User: The target is the divalent-cation tolerance protein CutA from Magnetococcales.

Target sequence: MAMILIWSTLPKEEMALQLGQQLVEEQLVACAHLLPAGRSVYRWQGALQQEVEWTLLLKTRESLYSQVERRLRELHPYEVPEIMATAVVQVWQGYLDWVQASAPEQSMENA

The starting design is a 73-residue minibinder: QEINISKEEFERLKRGMEEYMKYFKARKRELRRLIREGGSKAADEELESEFFAYMAASAAFFKIRKAYEAQQQ

Where on the target does it sit?

Reply: Two binder helices cover a site made of the target's helical stretches around Met15 and Leu75, the loop from His76 to Glu79, and a strand bearing Trp44. All structures and binding outcomes here are computed, not measured.

User: Would you expect R36A to help this binder engage the target?

Reply: No, it is predicted to hinder engagement. Arg36, in the binder's first helix, rests against the target's Trp44, while alanine makes no lasting contact. A long side chain is probably needed to reach that strand. The starting design remains the current lead.

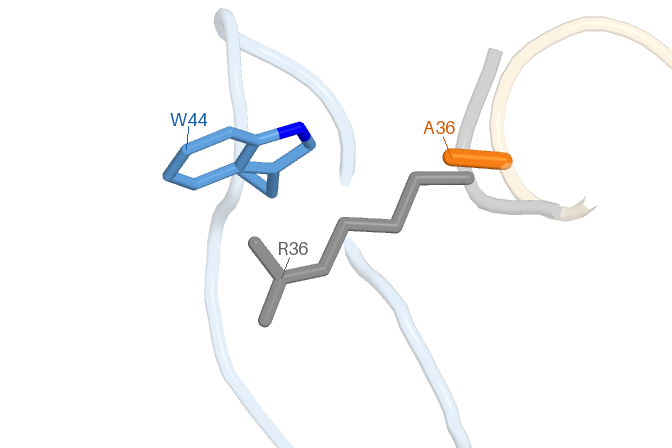
R36A beside the target's Trp44, with the old side chain gray, the new one orange and target residues blue. Throughout, dashed lines are the polar contacts of just the one model drawn; the text counts only contacts that most of the models share.

User: Comment on whether E48L favours or disfavours binding.

Reply: It strongly disfavours predicted binding and is dropped. Glu48, in the second helix, lies against the target's Lys12 and Met15, close to the like-charged Glu14. Leucine would remove that repulsion, yet the design can no longer be placed reliably on the target. A greasy side chain may suit these charged surroundings poorly, but there are no dependable contacts to confirm it.

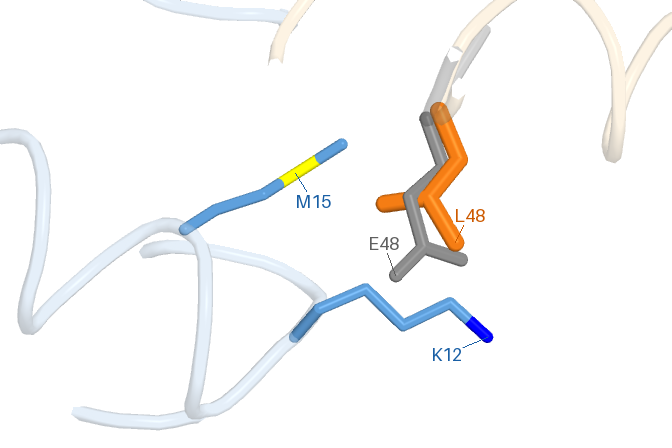
E48L with the target's Lys12 and Met15.

User: Explain what S58Q does to binding.

Reply: It enhances predicted binding. Ser58, in the second helix, hydrogen-bonds to the target's Arg71. Glutamine keeps that bond and also reaches the target's Leu75, while the binder's Tyr54 gains a hydrogen bond to the backbone of the target's Glu74. The longer side chain seems to add packing without giving up a polar partner. This design becomes the current lead.

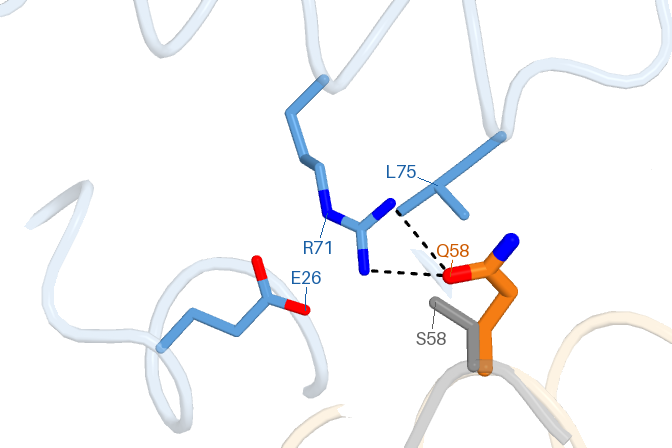
S58Q with the target's Glu26, Arg71 and Leu75.

User: Is the K28S variant a weaker or stronger partner for the target?

Reply: Stronger, the predictions suggest. Lys28, in the first helix, hydrogen-bonds to the target backbone at His76 and Tyr78 and lies along Pro77 and Tyr78. Serine touches only Pro77, but the binder's Lys25 now bonds to the backbone of the target's Arg73 and His76, and its Phe24 meets Pro77. Some packing against the target's Met15 and Glu79 is lost. The small residue may let its neighbours settle onto the loop. K28S joins S58Q in the current lead.

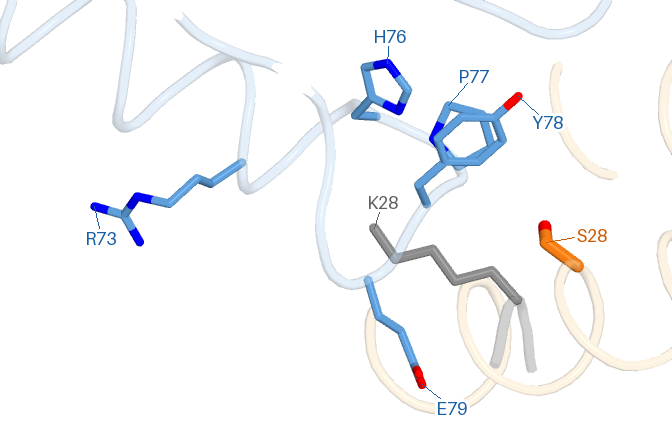
K28S with the target's Arg73 and its loop from His76 to Glu79.

User: Would you expect D44H to help the binder engage the target?

Reply: No, predicted engagement seems unaffected. Asp44, in the second helix, forms a salt bridge with the target's Lys12. Histidine hydrogen-bonds to the same lysine and leans against it, apparently an even trade. The current lead keeps aspartate.

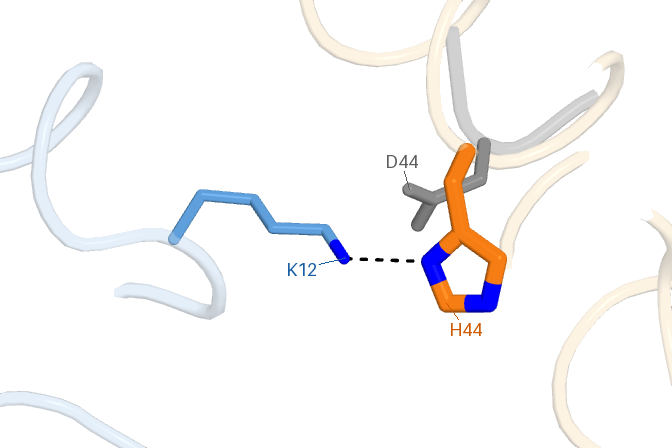
D44H with the target's Lys12.

User: Comment on whether E48K favours or disfavours binding.

Reply: It does neither in the predictions, so Glu48 stays. The glutamate lies against the target's Lys12, whereas lysine only grazes the target's Glu14, and the binder's Phe52 loses touch with Glu14. Since reversing the charge is tolerated while leucine, in the starting design, is not, a flexible polar side chain may matter more here than the sign of its charge.

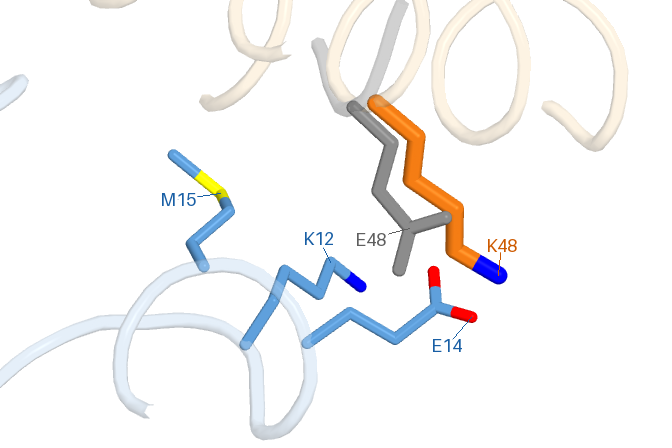
E48K with the target's Lys12, Glu14 and Met15.

User: Explain what Q58E does to binding.

Reply: It impairs predicted binding, and glutamine is kept. Gln58 hydrogen-bonds to the target's Arg71 and touches its Leu75. Glutamate retains the Leu75 contact and makes a salt bridge with Arg71, which looks attractive on paper. The contacts do not explain the loss, though stripping water from a charge beside a leucine may cost more than the bridge returns.

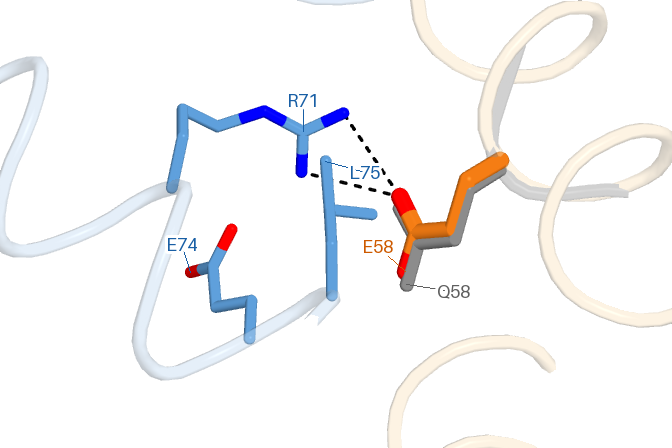
Q58E with the target's Arg71, Glu74 and Leu75.

User: Is the L47F variant a weaker or stronger partner?

Reply: It is expected to be stronger. Leu47, in the second helix, touches only the target's Met15. Phenylalanine spans Pro11, Met15 and Pro77, although the binder's Ser28 slips off Pro77. Aromatic rings sit well against proline and methionine, so the larger side chain probably fills this nonpolar patch better. The current lead now carries L47F, K28S and S58Q.

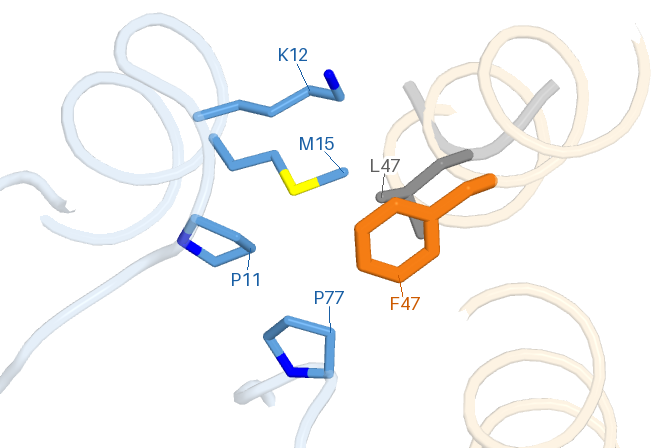
L47F with the target's Pro11, Lys12, Met15 and Pro77.

User: Would you expect F51A to help the binder engage the target?

Reply: No, it should hinder engagement, according to the predictions. Phe51, a helical turn from Phe47, covers the target's Met15, Gln18 and Pro77, and alanine keeps only Met15. The binder's Met55 shifts toward the target's Met15 and Leu19, and its Glu48 loses a salt bridge to Lys12. Removing the ring likely leaves a hollow that neighbours cannot fill. Phe51 stays.

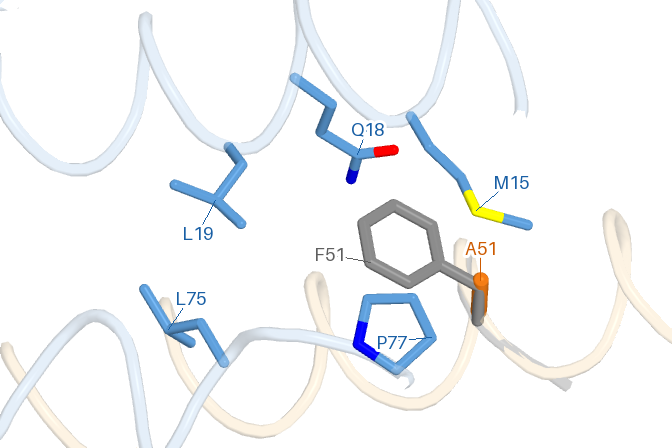
F51A with the target's Met15, Gln18, Leu19, Leu75 and Pro77.

User: Comment on whether M55F favours or disfavours binding.

Reply: It disfavours predicted binding and is not kept. Met55, in the second helix, nestles among the target's Gln18, Gln22 and Leu75. Phenylalanine touches these and Leu19 too, but the binder's Phe51 loses the Gln18 contact and its Tyr54 loses Leu75. A rigid ring seems to gain contact here by crowding out its neighbours.

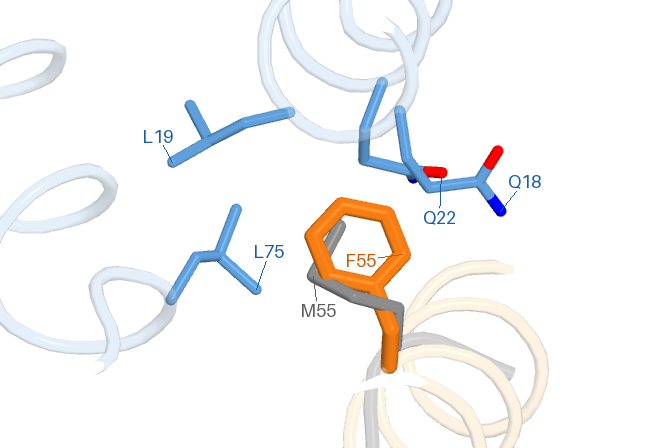
M55F with the target's Gln18, Leu19, Gln22 and Leu75.

User: Explain what F52Y does to binding.

Reply: It leaves predicted binding about unchanged. Phe52, in the second helix, lies against the target's Glu14 and Gln18. Tyrosine keeps only Gln18, and its hydroxyl finds no hydrogen-bond partner on the target. This polar patch appears to accept either ring, and the current lead retains phenylalanine.

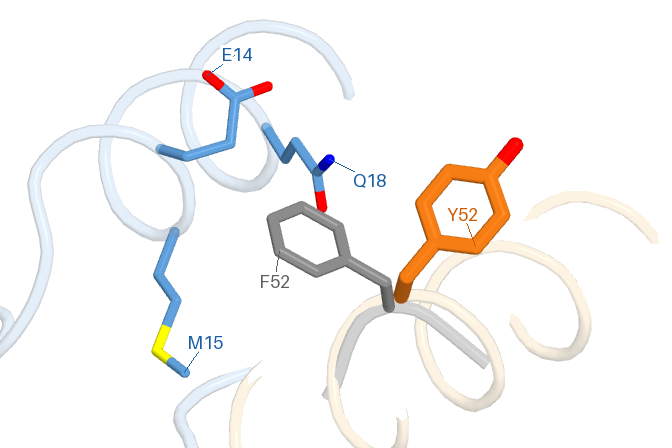
F52Y with the target's Glu14, Met15 and Gln18.

User: Is the M55Y variant a weaker or stronger partner?

Reply: Much weaker, by prediction. Like methionine, tyrosine touches the target's Gln18 and Gln22, but it trades Leu75 for Leu19 and makes no hydrogen bond to the target. Together with the phenylalanine result, this suggests that the space is too tight for a ring, and an unpaired hydroxyl may add to the cost. Met55 stays.

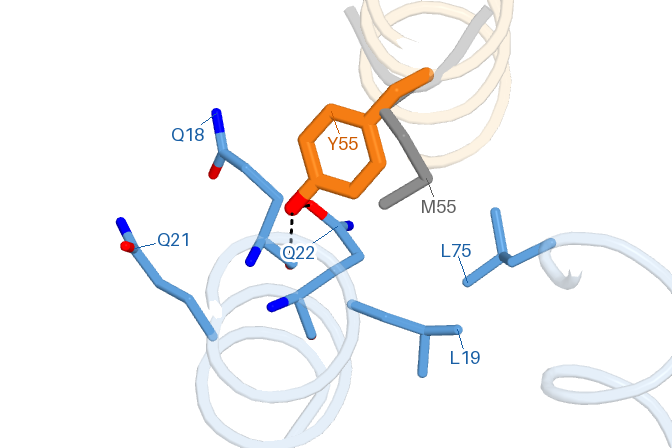
M55Y with the target's Gln18, Leu19, Gln21, Gln22 and Leu75.

User: Would you expect K25V to help the binder engage the target?

Reply: No, it is predicted to hinder engagement severely. Lys25, in the first helix, hydrogen-bonds to the target backbone at Arg73, His76 and Tyr78 and lies against Glu79. Valine keeps only the Glu79 contact. Lysine's charged tip suits the backbone carbonyls exposed where a helix ends, and valine has neither the reach nor a donor, which probably explains the drop. The current lead keeps Lys25.

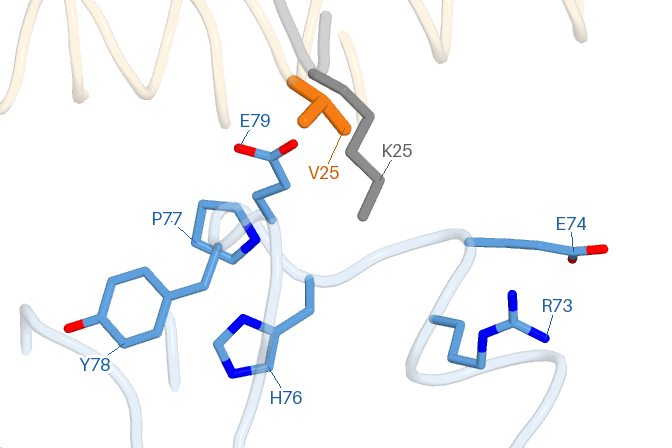
K25V with the target's Arg73, Glu74 and its loop from His76 to Glu79.

User: Comment on whether M55V favours or disfavours binding.

Reply: It does neither, as modelled, and is not adopted. Valine touches the target's Gln18 but gives up methionine's contacts with Gln22 and Leu75. Meanwhile the binder's Ser28 regains the target's Pro77, and its Gln58 adds a backbone hydrogen bond with Arg71. Position 55 appears to tolerate a smaller side chain far more readily than a bulkier one.

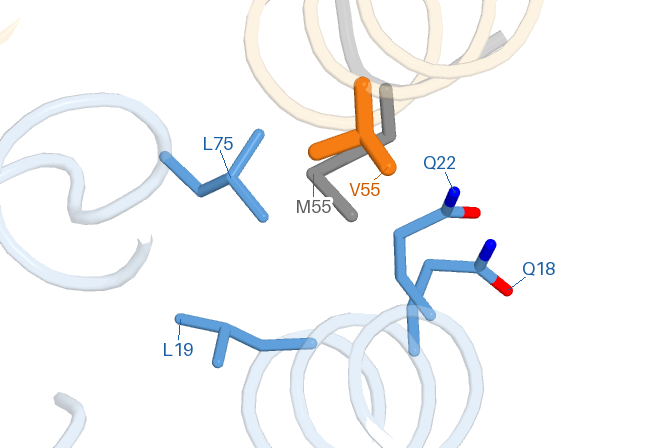
M55V with the target's Gln18, Leu19, Gln22 and Leu75.

User: Explain what E8A does to binding.

Reply: Predicted binding is essentially unchanged. Position 8 lies early in the binder's first helix, and neither glutamate nor alanine makes lasting contact with the target, so there is presumably little to gain or lose. Glu8 stays.

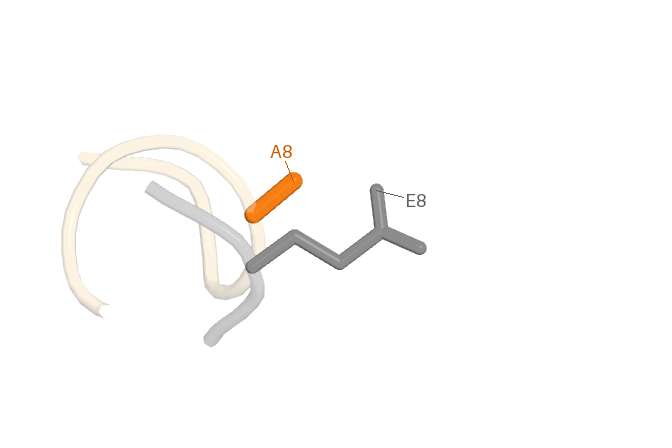
E8A, with no target residue near enough to be drawn.

User: Is the E69Y variant a weaker or stronger partner?

Reply: Apparently neither, in the predictions. Glu69, near the end of the second helix, touches the target's Ala111, and tyrosine touches the target's Glu109 instead. Both belong to the target's tail, which is probably too mobile to offer much grip. The current lead is unchanged.

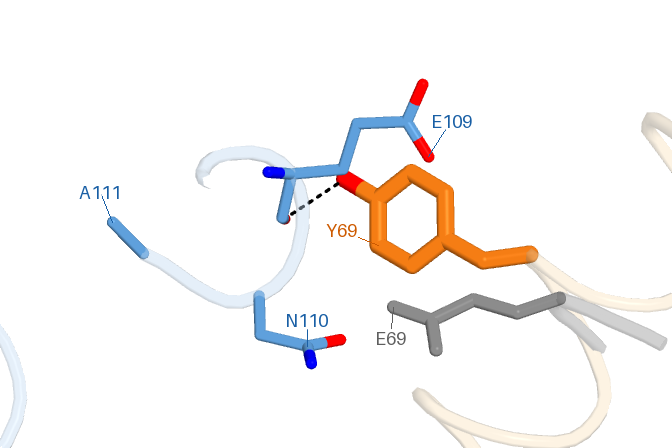
E69Y with the target's Glu109, Asn110 and Ala111.

User: Which design comes out best overall?

Reply: The one carrying K28S, L47F and S58Q. It is predicted to bind far better than the starting design, with a confidently modelled interface.

Final sequence: QEINISKEEFERLKRGMEEYMKYFKARSRELRRLIREGGSKAADEEFESEFFAYMAAQAAFFKIRKAYEAQQQ

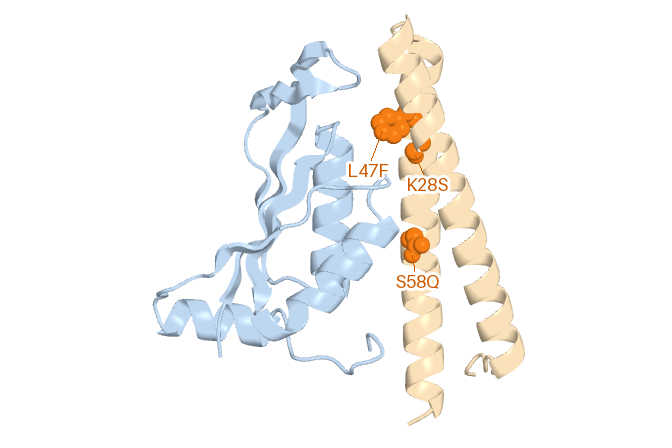
The final complex, with the target pale blue, the binder pale orange and the side chains that differ from the start as orange spheres.

User: What does this target want from a binder?

Reply: The predictions favour aromatic rings at binder positions 47 and 51, covering the nonpolar patch around the target's Met15 and Pro77. They favour lysine at 25 to bond with the target backbone around His76, with a small serine nearby at 28. At 58 they favour neutral glutamine, which reaches both Arg71 and Leu75 on the target, and at 36 a long arginine to reach the strand bearing Tyr42 and Trp44.

Binder position 55 does best with methionine or valine, and 48 with a flexible polar residue, while 8, 44, 52 and 69 tolerate the replacements tried. The predictions argue against rings at 55, leucine at 48, glutamate at 58, and shortening the side chains at 25, 36 or 51.